The target was the TonB C-terminal domain-containing protein of Acinetobacter tandoii.

Target sequence: MNFFGMIPLTFVFLPFLCTTSVWALKVEQPYTTGLQWKQIPKIDVNNVELGCQDRTINTYIEANEYGEITAVTILKSSGIIDLDKKIISSIKNTSFYPYATSNIYHPIRVTQKFELKLEDSFFMRFFKINPCA

Starting nanobody, numbered sequentially along the chain: QVQLVESGGGLAQAGGSLRLSCAASGRTSSLKVMAWFRQPPGKEREFVAAGLLNAPLIYYADSVKGRFTISRDNAKNTVYLQMNSLKPEDTAVYYCAANRGYYIDVEELYDYWGQGTQVTVSS

All structures and changes in binding described here are computational predictions, not experimental observations.

The first variant carried Y103W in the binder's CDR3. Tyr103 had no assignable contacts, because the starting design could not be placed reliably on the target. The variant outperformed the start in silico and became the best design so far. Trp103 lay against the target's strand residue Ile74 and helical Ile81, Asp84, Lys85 and Ile88, and hydrogen-bonded to Asp84. Its larger ring probably anchored the loop between strand and helix.

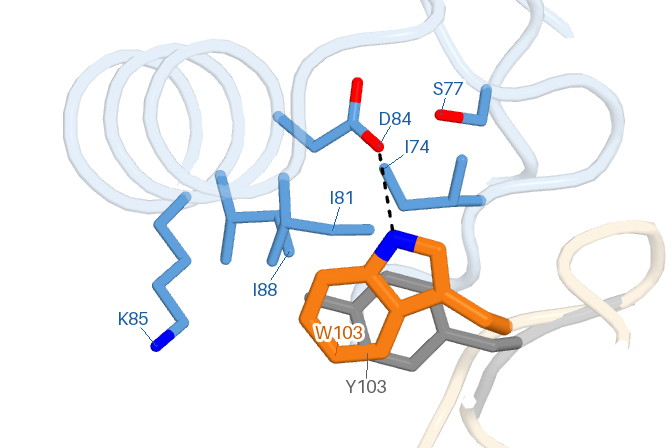
Y103W beside target Ile74, Ile81, Asp84, Lys85 and Ile88, with the old side chain gray, the new one orange and target residues blue. Throughout, dashed lines are the polar contacts of just the one model drawn; the discussion ignores those that don't recur across predictions.

D105H replaced a CDR3 aspartate that touched the target's Lys76 and hydrogen-bonded to the backbone of Ser77. It underperformed badly in silico, and no dependable binding mode emerged. A small, negatively charged group may suit this spot beside a lysine better than a histidine ring does.

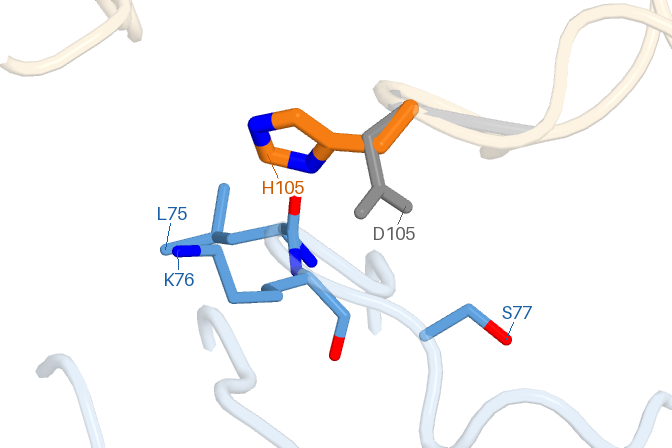
D105H overlaid on the earlier pose, near target Leu75, Lys76 and Ser77.

I104T/D105S changed that aspartate along with Ile104, which contacted target Thr73, Ile74 and Leu75 and shared a backbone hydrogen bond with Ile74. In silico the pair underperformed by a wide margin, leaving the placement uncertain. Lost hydrophobic surface, lost charge or both could have been responsible.

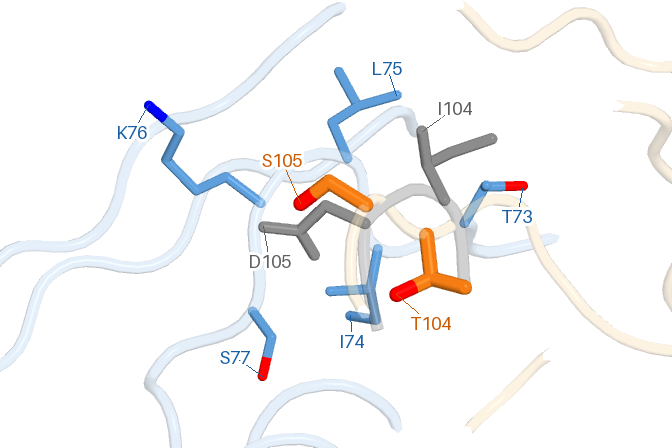
I104T/D105S overlaid on the earlier pose, along target Thr73 to Ser77.

L57F/I104M altered Ile104 together with CDR2's Leu57, which rested on the target's Tyr60 and Leu75. This variant greatly outperformed the Y103W design in silico and was carried forward. Phe57 additionally reached Thr111, while Met104 kept Thr73, Leu75 and the backbone bond to Ile74. The pose shifted: the binder's Tyr102 met target Thr73, Pro56 left target Arg109, and Trp103 lost its hydrogen bond to Asp84. Better coverage of the target's strands may explain the gain, though neither mutation could be credited alone.

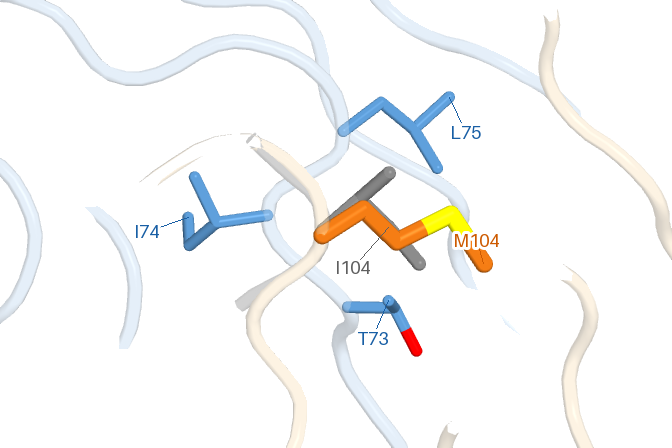
I104M beside target Thr73, Ile74 and Leu75.

F57P removed the ring that spanned target Tyr60, Leu75 and Thr111. The variant underperformed the best design so far in silico. Pro57 retained only Tyr60, and proline was probably too short to cover the patch. The binder's Tyr59 gained contact with Lys76 and Trp103 recovered its bond to Asp84, but these did not compensate.

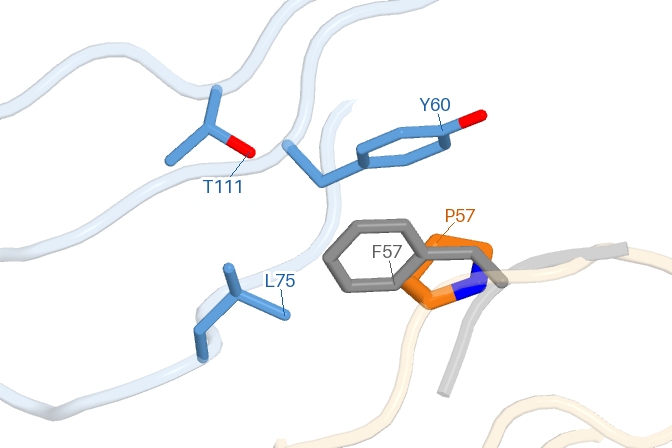
F57P with target Tyr60, Leu75 and Thr111.

F57W/Y59I changed the same phenylalanine and its CDR2 neighbor Tyr59, which leaned on target Leu75. It heavily underperformed in silico and could not be positioned with confidence. Tryptophan may have been too bulky, or isoleucine a poor substitute for a flat ring.

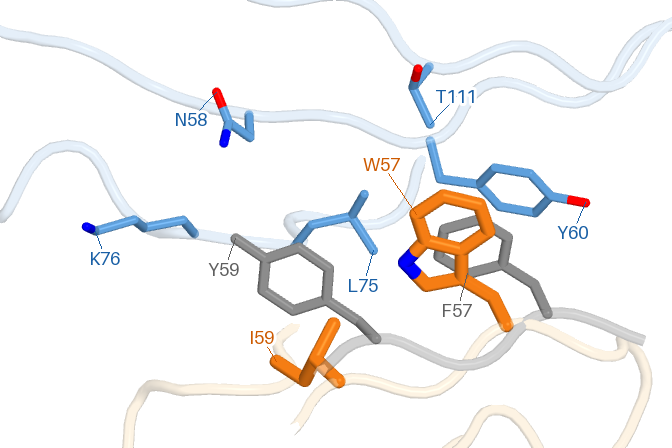
F57W/Y59I near target Asn58, Tyr60, Leu75, Lys76 and Thr111.

M104F replaced the methionine lying over target Thr73 and Leu75, whose backbone bonded to Ile74. Phenylalanine outperformed methionine in silico, giving a new best design so far. Its partners were unchanged, so contacts alone did not explain the gain. A rigid ring may have covered the same surface more snugly than a flexible chain.

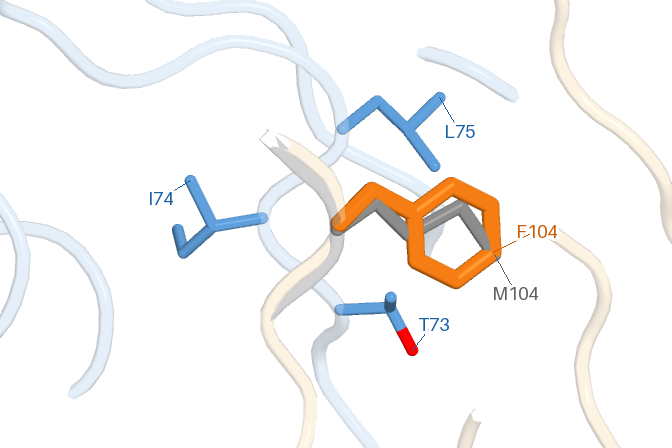
M104F beside target Thr73, Ile74 and Leu75, with the old binder overlaid on the new pose.

In I58T/Y102L, CDR2's Ile58 had no consistent target contact, while CDR3's Tyr102 touched target Thr73 and made a backbone hydrogen bond with Ile74. The pair outperformed the M104F design in silico, and both mutations were kept. Leu102 preserved those interactions and added Val72, a natural partner for an aliphatic side chain. Thr58 still had no lasting contact, although an indirect contribution could not be excluded.

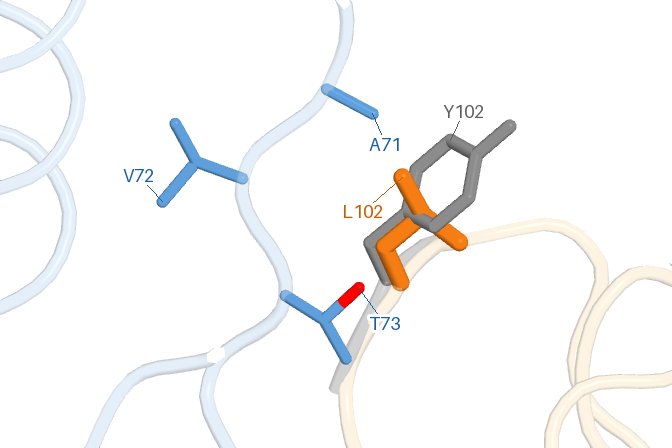
Y102L beside target Ala71, Val72 and Thr73.

L52P altered a CDR2 leucine that sat against the target's Tyr60. In silico it underperformed sharply. Pro52 made no persistent target contact, and Leu102 lost Val72, although Trp103 again bonded to Asp84. Proline probably removed useful hydrophobic contact and may also have distorted the loop.

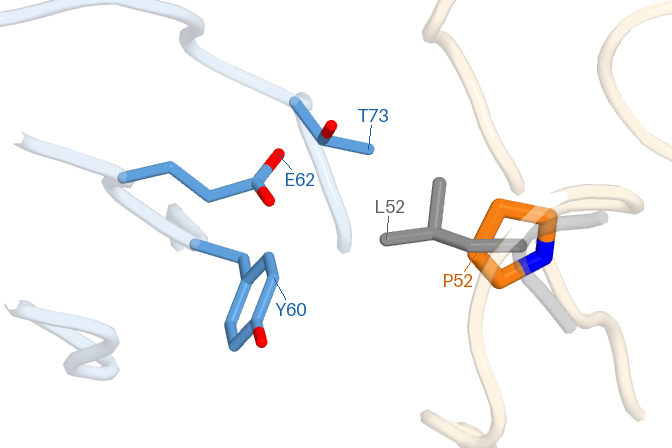
L52P near target Tyr60, Glu62 and Thr73.

F57W/Y59W enlarged both CDR2 rings. In the best design so far, Phe57 touched target Glu28, Tyr60, Leu75 and Thr111, while Tyr59 contacted Leu75 and hydrogen-bonded to Asn58. The variant underperformed severely in silico, with no trustworthy pose. Trp57 had now appeared in two such variants, suggesting a size limit, though it was never tested alone.

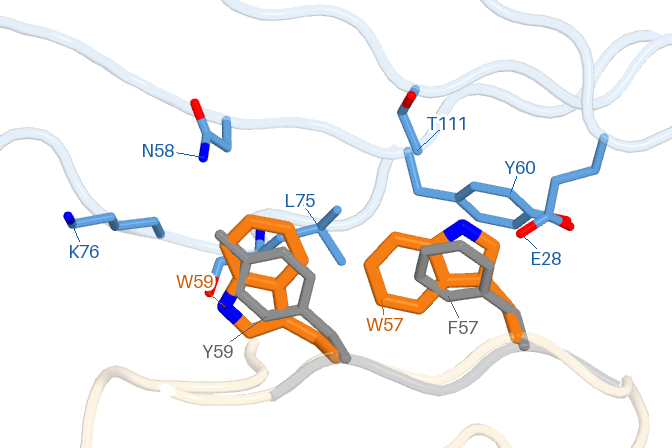
F57W/Y59W overlaid on the earlier pose, near target Glu28, Asn58, Tyr60, Leu75 and Thr111.

F104Y/D105S added a hydroxyl to the ring over target Thr73 and Leu75 and replaced the aspartate, which by then touched both Lys76 and Ser77. This combination also underperformed greatly in silico, and its position was unresolved. Losing Asp105 might have been enough, so tyrosine at 104 could not be judged separately.

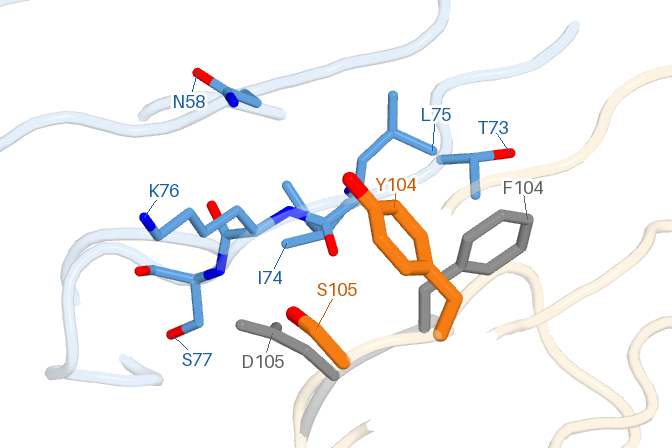
F104Y/D105S overlaid on the earlier pose, near target Asn58 and Thr73 to Ser77.

Y59R/L102T replaced the tyrosine at target Asn58 and Leu75 and the leucine at Val72 and Thr73. The result markedly underperformed in silico and lacked a reliable placement. Both mutations put more polar groups beside hydrophobic target residues, and either could have been costly.

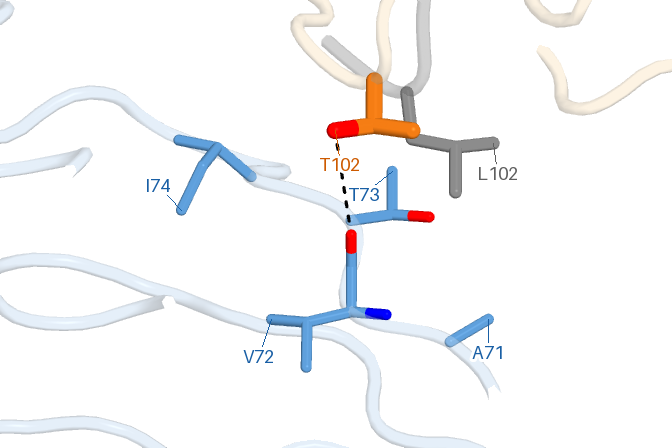
L102T beside target Ala71, Val72, Thr73 and Ile74.

Y59W alone exchanged the ring that touched target Leu75 and hydrogen-bonded to Asn58. It roughly matched the best design so far in silico and was not adopted. Trp59 contacted both residues without the hydrogen bond, suggesting that aromatic surface could stand in for it. This tolerance also pointed toward Trp57, or the combined bulk, as the problem in F57W/Y59W.

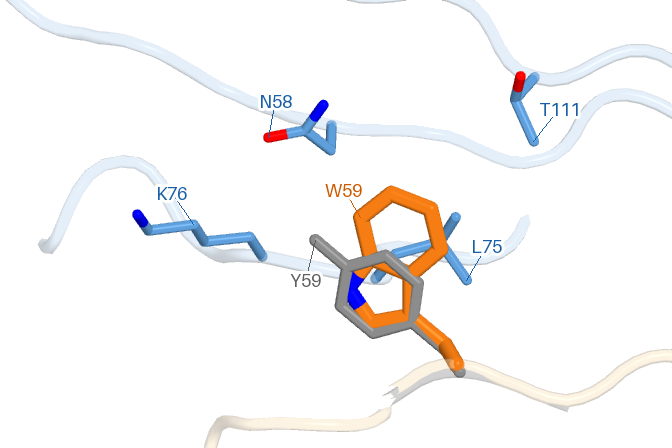
Y59W with target Asn58, Leu75, Lys76 and Thr111.

Y59K put a flexible, charged chain in place of the same tyrosine at target Asn58 and Leu75. Lysine underperformed tyrosine drastically in silico, and the complex became uncertain. It offered no ring to cover Leu75, and its positive charge may have been unwelcome near the target's Lys76, as may arginine's earlier.

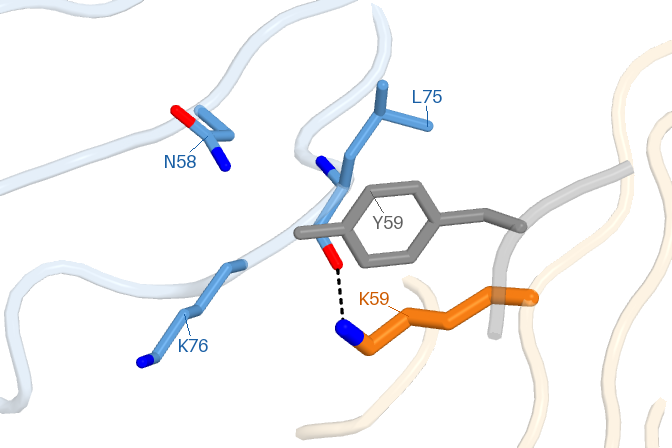
Y59K near target Asn58, Leu75 and Lys76.

F57L/D105T restored the original leucine in place of the ring touching target Glu28, Tyr60, Leu75 and Thr111, and replaced the aspartate at Lys76 and Ser77. In silico it underperformed substantially. Leu57 reached only Tyr60 and Leu75, and the binder's Leu52 lost Tyr60. Thr105 kept Lys76 and the hydrogen bond to Ser77's backbone but otherwise lost contact with Ser77. Reduced CDR2 coverage and the missing charge were both plausible causes.

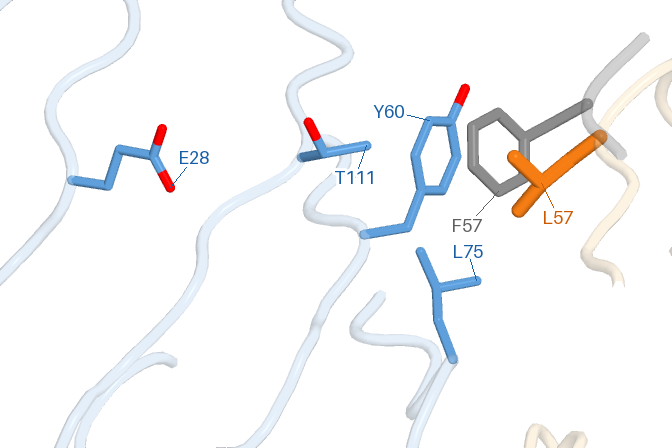
F57L with target Glu28, Tyr60, Leu75 and Thr111.

A55V/D105Y enlarged a CDR2 alanine that only grazed target Glu62, along with the aspartate beside Lys76 and Ser77. The variant strongly underperformed in silico, without a credible binding mode. This fitted the apparent preference for aspartate at 105 and revealed little about Val55.

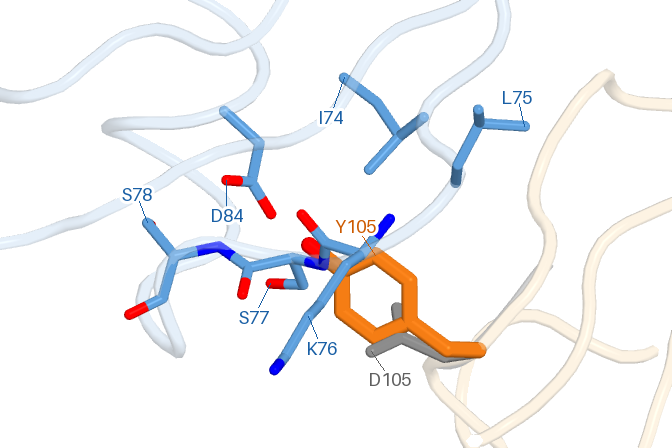
D105Y overlaid on the earlier pose, near target Lys76, Ser77, Ser78 and Asp84.

L102I/D105N made conservative changes to the leucine on target Val72 and Thr73 and the aspartate at Lys76 and Ser77. It underperformed by a large margin in silico and could not be placed reliably. Asparagine resembles aspartate but is neutral, hinting again at charge, although isoleucine's branching near the backbone may also have fitted poorly.

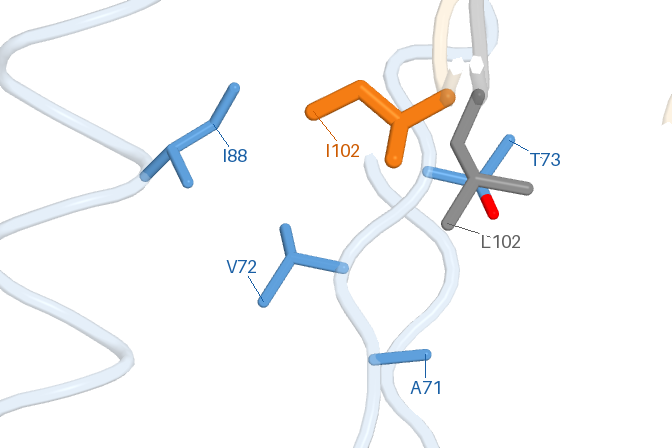
L102I overlaid on the earlier pose, near target Ala71, Val72, Thr73 and Ile88.

F104I returned the ring over target Thr73 and Leu75 to the original isoleucine. The reversion underperformed in silico. Ile104 kept those partners and the backbone bond to Ile74, but the binder's Tyr59 lost its hydrogen bond to Asn58, and its Leu109 left Ile81. Phenylalanine may therefore have helped seat both loops.

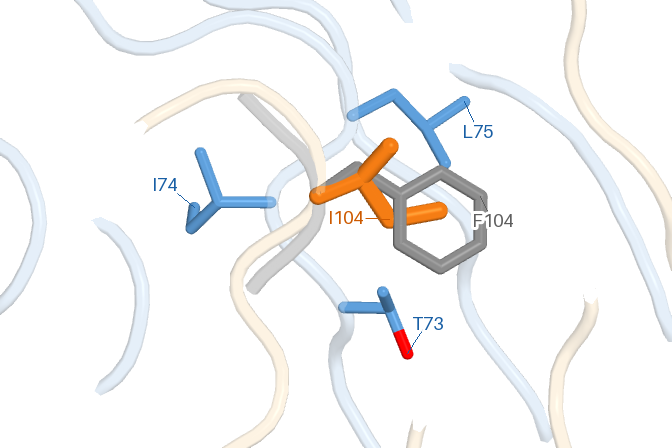
F104I beside target Thr73, Ile74 and Leu75.

The best design overall carried L57F/I58T/Y102L/Y103W/I104F. It far outperformed the starting nanobody in silico and had a confidently predicted interface.

Final sequence: QVQLVESGGGLAQAGGSLRLSCAASGRTSSLKVMAWFRQPPGKEREFVAAGLLNAPFTYYADSVKGRFTISRDNAKNTVYLQMNSLKPEDTAVYYCAANRGLWFDVEELYDYWGQGTQVTVSS

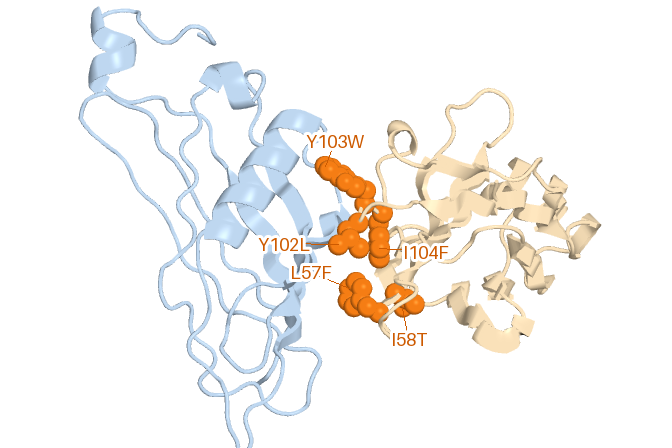
The final complex, with the target pale blue, the binder pale orange and side chains that differ from the start as orange spheres.

The predictions favored a CDR3 laid along the target's strand, with the backbones of binder residues 102 and 104 hydrogen-bonded to Ile74. Around that pairing they favored leucine at 102 against Val72 and Thr73, tryptophan at 103 between Ile74 and the helix, and phenylalanine at 104 over Thr73 and Leu75. Aspartate was preferred at 105, beside Lys76 and Ser77, while the binder's Val106 and Leu109 covered Ile81. In CDR2, they favored leucine at 52 against Tyr60, phenylalanine at 57 across Tyr60, Leu75 and Thr111, and tyrosine or tryptophan at 59 by Asn58 and Leu75.

The predictions argued against proline at 52 or 57, positive charge at 59 and replacing Asp105. With less certainty, since these came only in combinations, they disfavored tryptophan at 57 and more polar residues at 102 or 104. Well-fitted hydrophobic coverage appeared to matter more than the side-chain hydrogen bond from Trp103 to Asp84, which the best design lacked.